Interviewer: A tyrosine at the end of a helix, flanked by two glycines, marks this site on the molybdopterin-guanine dinucleotide biosynthesis adapter protein from Lachnospiraceae.

The target is: MREDSVKDDRQLIFAISGYKNSGKTTMIENLIPILTGYGYKVATIKHDAHDFEPDVPGTDTYRHRKAGALGTAIFSGRRWRIERDAKEKISVKELIKAFPDADVILLEGFKNSGYPKYVCSCPEENADASKIAEVILDMINSK

The starting antibody Fv is: VH: QVQLVQSGAEVKKPGASVKVSCKAFGYTFTKSLIHWVRQAPGQGLEWVGWIRIDNGNTNYAQKFQGRVTMTRDTSISTAYMELSRLRSDDTAVYYCARQPRSGNDLDIWGQGTMVTVSS VL: DIQMTQSPSSVSASVGDRVTIACRASESIRNFLNWYQQRPGKAPQLLIYAASTLQSGVPSRFSGSGSGTDFTLTINSLQPEDFATYYCQQTYSNPYTFGGGTKLEIK

The two are predicted to dock like this:
Amino acid sequence: MREDSVKDDRQLIFAISGYKNSGKTTMIENLIPILTGYGYKVATIKHDAHDFEPDVPGTDTYRHRKAGALGTAIFSGRRWRIERDAKEKISVKELIKAFPDADVILLEGFKNSGYPKYVCSCPEENADASKIAEVILDMINSK
Amino acid sequence: QVQLVQSGAEVKKPGASVKVSCKAFGYTFTKSLIHWVRQAPGQGLEWVGWIRIDNGNTNYAQKFQGRVTMTRDTSISTAYMELSRLRSDDTAVYYCARQPRSGNDLDIWGQGTMVTVSS
Amino acid sequence: DIQMTQSPSSVSASVGDRVTIACRASESIRNFLNWYQQRPGKAPQLLIYAASTLQSGVPSRFSGSGSGTDFTLTINSLQPEDFATYYCQQTYSNPYTFGGGTKLEIK
Repeated sequence: MREDSVKDDRQLIFAISGYKNSGKTTMIENLIPILTGYGYKVATIKHDAHDFEPDVPGTDTYRHRKAGALGTAIFSGRRWRIERDAKEKISVKELIKAFPDADVILLEGFKNSGYPKYVCSCPEENADASKIAEVILDMINSK
Repeated sequence: QVQLVQSGAEVKKPGASVKVSCKAFGYTFTKSLIHWVRQAPGQGLEWVGWIRIDNGNTNYAQKFQGRVTMTRDTSISTAYMELSRLRSDDTAVYYCARQPRSGNDLDIWGQGTMVTVSS
Repeated sequence: DIQMTQSPSSVSASVGDRVTIACRASESIRNFLNWYQQRPGKAPQLLIYAASTLQSGVPSRFSGSGSGTDFTLTINSLQPEDFATYYCQQTYSNPYTFGGGTKLEIK
């Protein structure tokens, strides 16, 4: 029985899916301030099917990585980040665990993940972010 | 009729505390935030903070941190703001205002409560 | 904190005029910008949210425009009841912040 641990599962994972250029990023950019404005902590996860450069060329941490470091971390009084070489496989479930204090985790993409989702069609025809935020808030509070 | 009704004017001495109430009518109180915004005589609007009604979580402007406490009683649909260690520059009209659950706007405002701090 | 700067601080105009009030954010707030009207002795009232969407019951002579950092409230064909102070507010990130206000006076 897992009911006594349900408090740790109060996170909502919600996907914003759709094809390239369907408006996913804009939707997420519009959703975040609505959700944080209501007092929720929000994190995002995106799968990029192509390789990406996470750092600014010429910076210290970029140079550490170019020299062959397994990964690098940087922090200040306001924020921190970590970059690592991916193991053979990393899952969205592992990345979700990196944000235990988020009330909502928005996934960009992940159309086949089984998480609740909104599927963007095109920027002009997508629902307003406020309506999608209401769905998200209803799902969080329906328990 | 959706509205917010605030408690009456208060006159306080420096060093005292004041507690202003804000009663909600005509909507689901627990599906909202209540913001507190003040306005000193002849001045603009100054955000004090908000309370999320369903769980009681608060967010205060740094200027008021440590002196303001926002609470609510959902059984009577009422939010409260208490400001302690009052000083003369706390003299202002204090408004409560609703943020609806899925919006970022303050769409309903109370009538305001004048708080005067004088020796 | 995101600072909001309004200009002008006051303006005098006649009934029937078109009036424009500006609001500038210290960093991008996308379209998370509200406008409020405060008549003398009254609580503020929401006019416009999301930069350009009129609140229900607001006359169509009011309009809002802009995104990012520069925003404008326009009143077409000014009416006597529009004599008030107007405030912008960003709701992009906490703490929510107001502009300093623009007092509109009827000549």

How do they meet?

Designer: Every structure and binding outcome here is computed, not measured. H: and L: mark the binder's heavy and light chains, target residues have no prefix, and numbering is sequential along each chain. The heavy chain surrounds that tyrosine, Tyr38, and reaches the acidic Glu134 and Asp138. The light chain lies along the helix bearing Glu29 and Pro33. Each step is compared with the reference, the best design so far.

Interviewer: Would H:Asp54→Asn be a step backward?

Designer: Yes, predicted binding worsens sharply. The aspartate only grazes Tyr38 and Asn141, and the variant cannot be placed reliably. Such light contacts don't explain the loss.

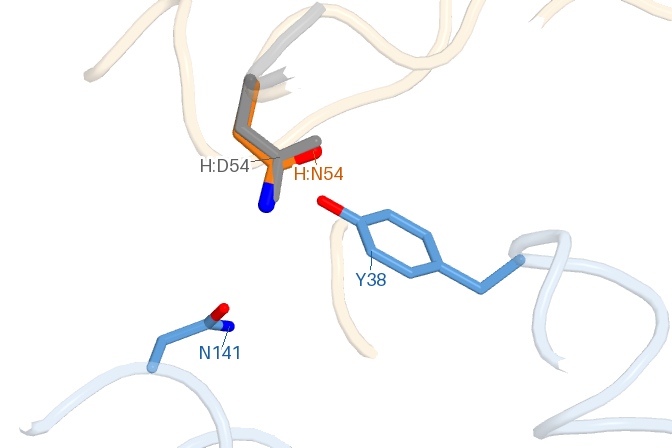
H:Asp54→Asn overlaid on the earlier pose, with the old side chain gray, the new one orange, and target Tyr38 and Asn141 blue. Only one of the repeated predictions is pictured each time, with dashes for its possible hydrogen bonds; the discussion ignores those that don't recur across predictions.

Interviewer: Imagine only H:Ser102→Arg changes. How does affinity compare?

Designer: It is predicted to be far lower. This CDR-H3 serine rests against Glu134 and hydrogen-bonds to it. Arginine yields no trustworthy structure; despite its complementary charge, it may be too large here.

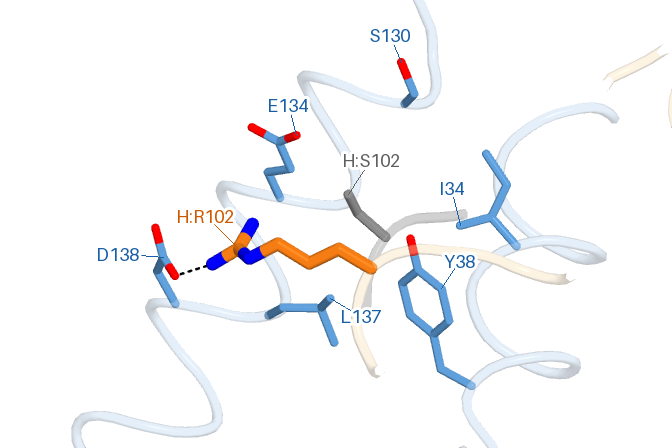
H:Ser102→Arg near target Glu134, Leu137 and Asp138.

Interviewer: Would H:Thr30→Glu/H:Ser32→Gly/L:Phe32→Val raise or lower binding?

Designer: Lower it greatly, by prediction, leaving the binding mode uncertain. Both original heavy-chain residues merely brush Tyr38, whereas L:Phe32 covers Asn30, Pro33 and Ile34. Losing that ring is a plausible cause, but the mutations aren't separated.

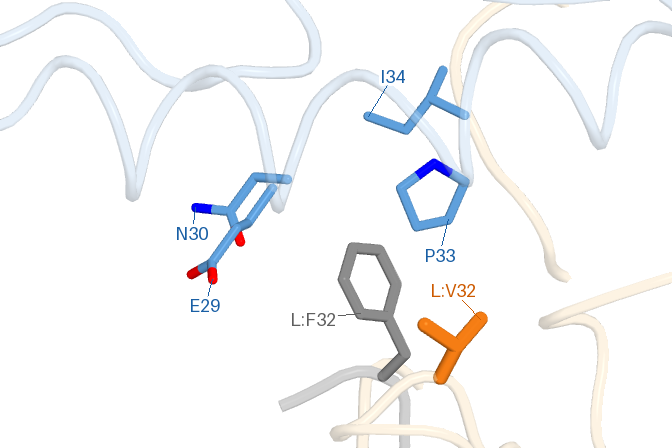
L:Phe32→Val beside target Asn30, Pro33 and Ile34.

Interviewer: Would H:Arg52→Ile set the binder back?

Designer: Yes, modelled binding falls steeply. The CDR-H2 arginine lies against Tyr38 and Tyr40. The variant has no dependable pose, but a shorter, branched side chain probably cannot span both rings.

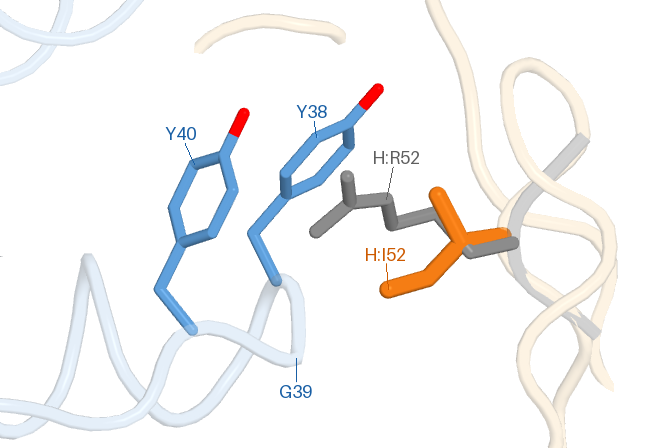
H:Arg52→Ile overlaid on the earlier pose, with target Tyr38, Gly39 and Tyr40.

Interviewer: Picture the reference with H:Asn104→Ile/L:Tyr96→His. How does it compare?

Designer: Expected affinity is lower, and the new contacts are unresolved. H:Asn104 hydrogen-bonds to the Pro33 backbone and contacts Ile34, while L:Tyr96 skims Gly37. Isoleucine's side chain cannot make that bond, which may contribute.

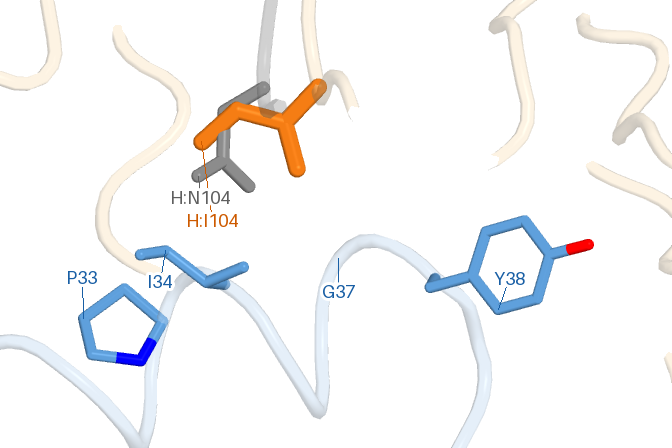
H:Asn104→Ile near target Pro33 and Ile34.

Interviewer: Which way would L:Asn94→Tyr/L:Tyr96→Trp move binding?

Designer: Up, the prediction says, so this becomes the reference. The old CDR-L3 residues hardly reach Thr36 and Gly37. Both new rings press against Gly37, and L:Tyr94 hydrogen-bonds to its backbone. Glycine's lack of a side chain probably lets them approach closely, though neither earns sole credit. Elsewhere, the H:Ser32 backbone gains a bond to Tyr38, and H:Asn104 loses its packing against Ile34.

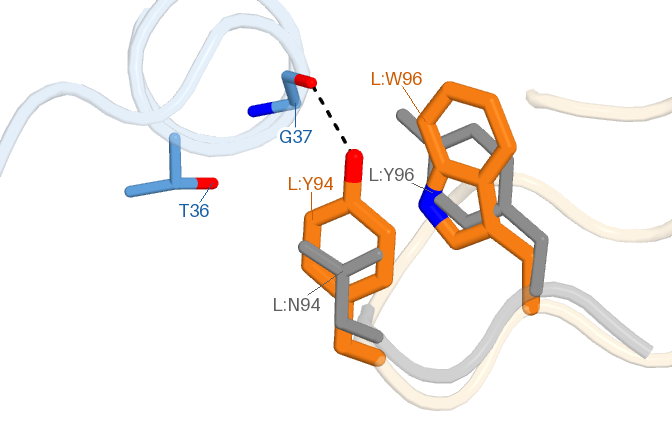
L:Asn94→Tyr/L:Tyr96→Trp beside target Thr36 and Gly37.

Interviewer: Would L:Phe32→Leu be a step backward?

Designer: Yes, a large one in predicted binding. Phenylalanine sits across Asn30, Pro33 and Ile34, and leucine gives no convincing complex. Hydrophobicity alone seems insufficient on this helix face.

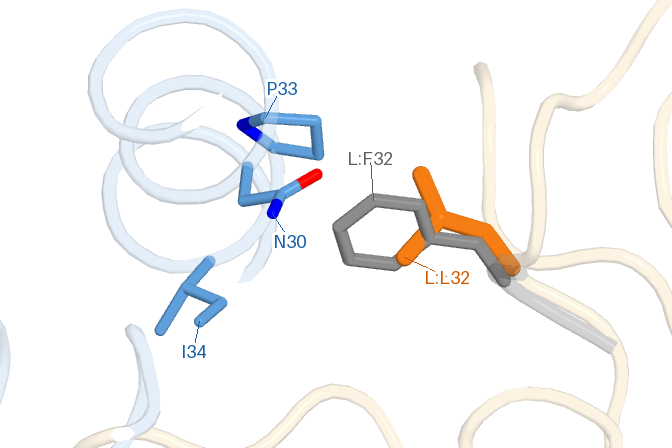
L:Phe32→Leu with target Asn30, Pro33 and Ile34.

Interviewer: Suppose the only difference is H:Lys31→Phe/H:Ser102→Thr. What happens to affinity?

Designer: Computed affinity is comparable, so the reference stays. H:Phe31 remains at the fringe of Tyr38, like the lysine. H:Thr102 keeps contact with Glu134 without serine's hydrogen bond, suggesting that bond is dispensable.

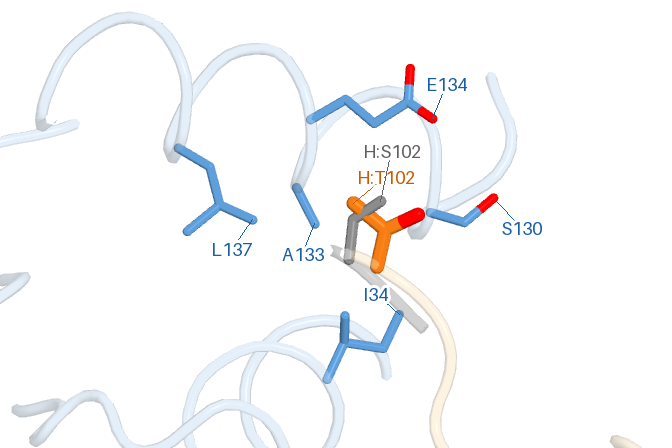
H:Ser102→Thr near target Ala133, Glu134 and Leu137.

Interviewer: Would H:Ser102→Thr/L:Arg30→Gln raise or lower binding?

Designer: It is expected to lower it. Threonine behaves as before, but glutamine gives up L:Arg30's salt bridge to Glu29 and hydrogen bond to Asn30. That loss is the likelier cause, and a new bond from H:Arg101 to the Leu137 backbone apparently doesn't compensate.

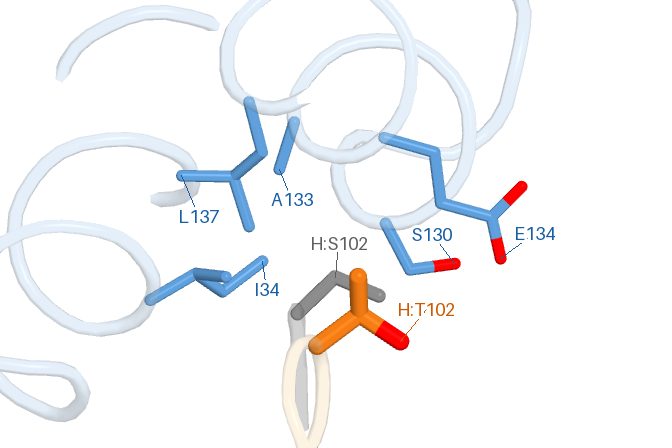
H:Ser102→Thr with target Ile34, Ser130 and Glu134.

Interviewer: Would H:Gln99→Thr/H:Arg101→Phe/L:Arg30→Gln lose ground?

Designer: Yes, predicted binding is much worse, with no settled pose. In the reference, H:Gln99 bonds to the Gly37 backbone, and H:Arg101 lies against Tyr38 and Leu137 while pairing with Asp138. Removing both arginines plausibly leaves Asp138 and Glu29 without partners, though the blame can't be apportioned.

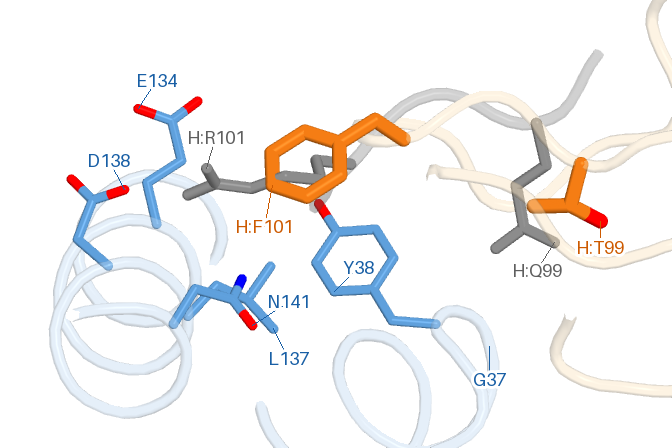
H:Gln99→Thr/H:Arg101→Phe among target Gly37, Tyr38, Leu137 and Asp138.

Interviewer: Imagine H:Gln99→His alone. How does affinity compare?

Designer: It is predicted to be higher, and histidine is carried forward. The hydrogen bond to Gly37 gives way to packing against Gly37 and Tyr38. A compact, polar ring seems to suit this helix end.

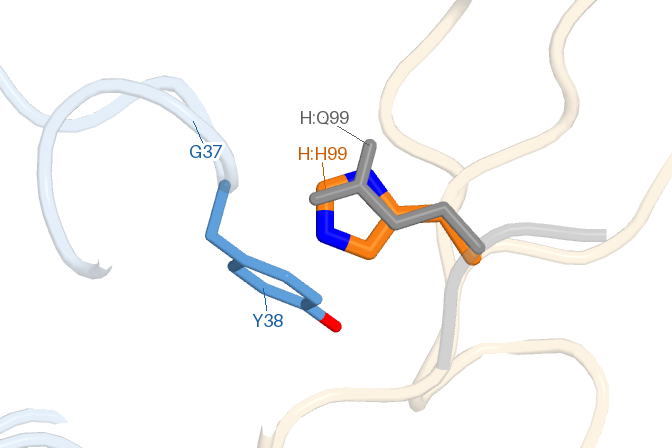
H:Gln99→His beside target Gly37 and Tyr38.

Interviewer: Would H:Ser32→Ala/H:His99→Phe/L:Phe32→Tyr strengthen or weaken binding?

Designer: Weaken it severely, by prediction. The originals supply a backbone bond to Tyr38, the histidine's packing, and the cover over Pro33 and its neighbours. Either larger ring might crowd the helix, but without a reliable structure that is conjecture.

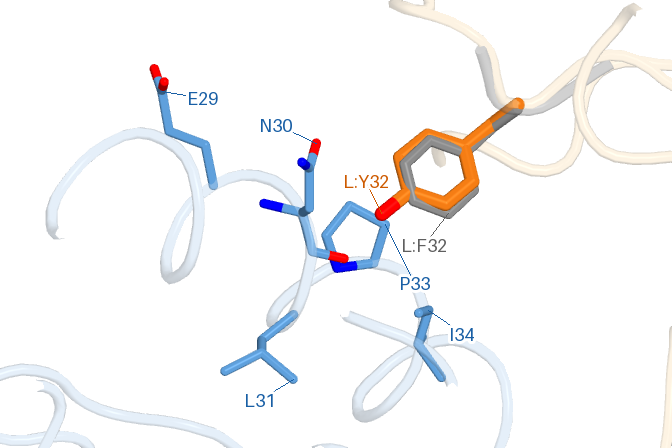
L:Phe32→Tyr overlaid on the earlier pose, with target Asn30, Pro33 and Ile34.

Interviewer: Is H:Arg52→Ile a setback on the current reference?

Designer: Yes, modelled binding worsens. This time the contacts can be read: isoleucine only grazes Tyr38 and Gly39 and misses Tyr40, which fits the idea that reach matters. The H:Ser32 backbone bond to Tyr38 also disappears.

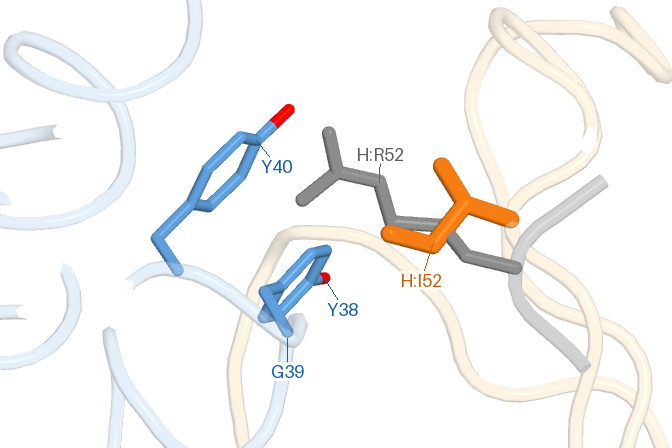
H:Arg52→Ile near target Tyr38, Gly39 and Tyr40.

Interviewer: And how does this reference fare with only H:Asp54→Asn?

Designer: Predicted affinity is roughly unchanged, so the mutation isn't kept. A faint contact with Asn141 becomes a hydrogen bond, and H:Arg52 bonds to the Tyr38 backbone, while H:Ser32 loses its bond. Given the earlier sharp loss, this mutation's effect appears to depend on the surrounding sequence.

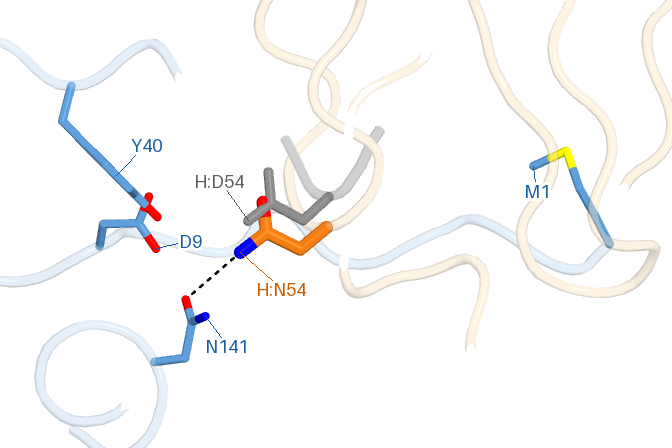
H:Asp54→Asn with target Tyr40 and Asn141.

Interviewer: Would H:Ile53→Pro/H:Asp54→Asn/H:Asp105→Arg raise or lower binding?

Designer: Raise it, according to the prediction, and all three enter the reference. H:Pro53 and H:Arg105, like their predecessors, make no lasting target contact, and H:Asn54 just brushes Asn141. Elsewhere, H:Arg52 gains a bond to the Tyr38 backbone, L:Trp96 regains packing against Gly37, and the H:Ser32 bond goes. Loop shape or a more positive charge facing an acidic site may help, but the mutated residues' contacts don't explain the gain.

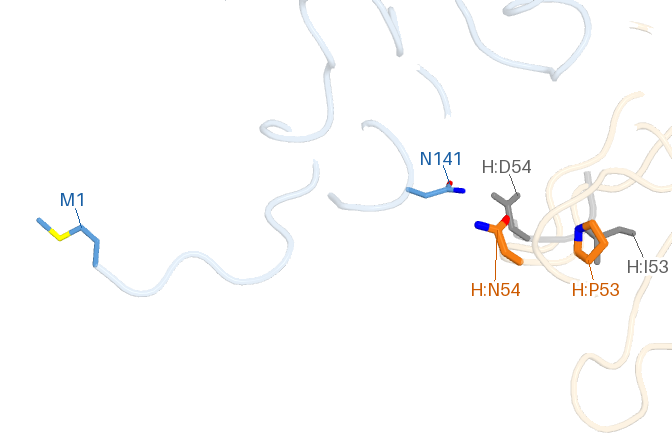
H:Ile53→Pro/H:Asp54→Asn with target Met1 and Asn141.

Interviewer: Would H:Leu33→Ile/H:Gly103→Lys be a step backward?

Designer: No, in predicted binding it is more like standing still, and the reference holds. Isoleucine meets Tyr38 as leucine does. Lysine reaches Ser130, where glycine only skims Ile34. H:Arg101 trades its Leu137 hydrogen bond for interactions with Glu134, and H:Ser102 picks up Ala133. Added contacts need not bring a benefit.

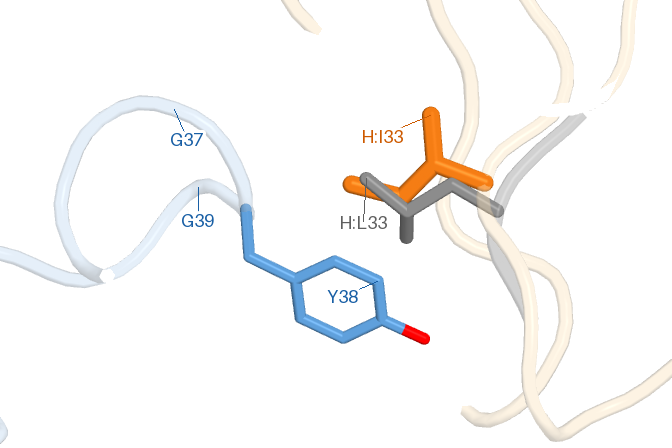
H:Leu33→Ile beside target Gly37, Tyr38 and Gly39.

Interviewer: Imagine H:Ser32→Trp/H:Pro100→Asn/L:Phe32→Trp. How does affinity compare?

Designer: Computed affinity is lower than the reference's. Both heavy-chain positions stay marginal to Tyr38, and L:Trp32 covers the same residues as phenylalanine. H:Lys31 and H:Arg101 lose hydrogen bonds while H:Leu33, H:Arg52 and H:His99 gain them, so the contacts offer no clear cause.

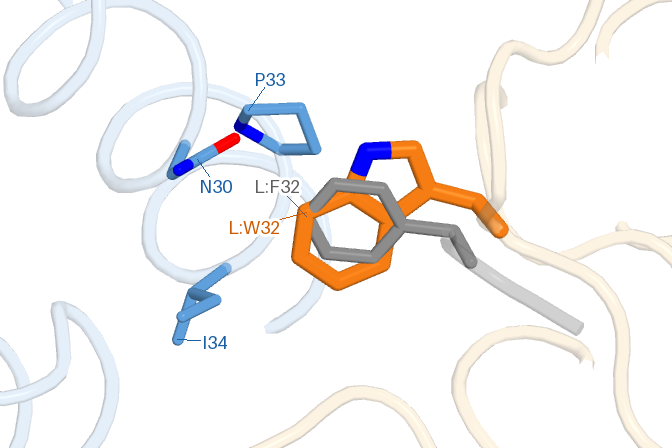
L:Phe32→Trp against target Asn30, Pro33 and Ile34.

Interviewer: Which design comes out best overall?

Designer: The one carrying H:Ile53→Pro/H:Asp54→Asn/H:Gln99→His/H:Asp105→Arg/L:Asn94→Tyr/L:Tyr96→Trp. It is predicted to bind far better than the start, with a confidently modelled interface.

Its sequence is: VH: QVQLVQSGAEVKKPGASVKVSCKAFGYTFTKSLIHWVRQAPGQGLEWVGWIRPNNGNTNYAQKFQGRVTMTRDTSISTAYMELSRLRSDDTAVYYCARHPRSGNRLDIWGQGTMVTVSS VL: DIQMTQSPSSVSASVGDRVTIACRASESIRNFLNWYQQRPGKAPQLLIYAASTLQSGVPSRFSGSGSGTDFTLTINSLQPEDFATYYCQQTYSYPWTFGGGTKLEIK

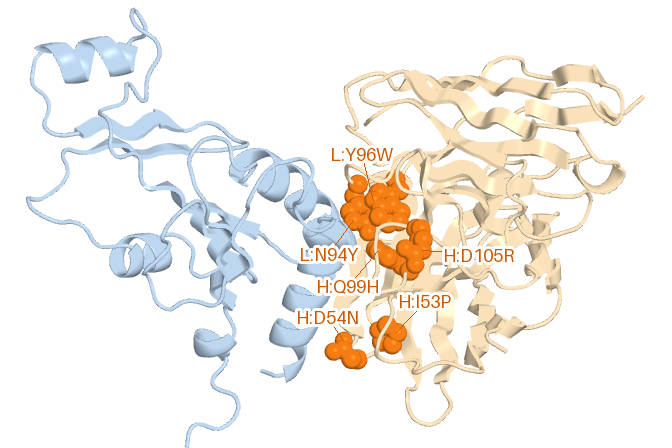
The final complex, with the target pale blue, the binder pale orange, and side chains that differ from the start as orange spheres.

Interviewer: So what does this target want from a binder?

Designer: The predictions favor rings around the glycine-rich helix end: H:His99 against Gly37 and Tyr38, and L:Tyr94 together with L:Trp96 at Gly37. H:Trp50, never varied, covers Gly39, and an aliphatic residue such as H:Leu33 meets Tyr38. They also favor the long H:Arg52 reaching Tyr40, and L:Phe32 over Asn30, Pro33 and Ile34.

On less direct evidence from combined mutations, they favor L:Arg30 opposite Glu29, H:Arg101 opposite Asp138, and a hydrogen-bond donor such as H:Asn104 at the Pro33 backbone. Beside Glu134, they favor keeping H:Ser102 small, and they argue against arginine there, against shortening H:Arg52, against making L:Phe32 aliphatic, and against stripping the target's acidic residues of their positive partners.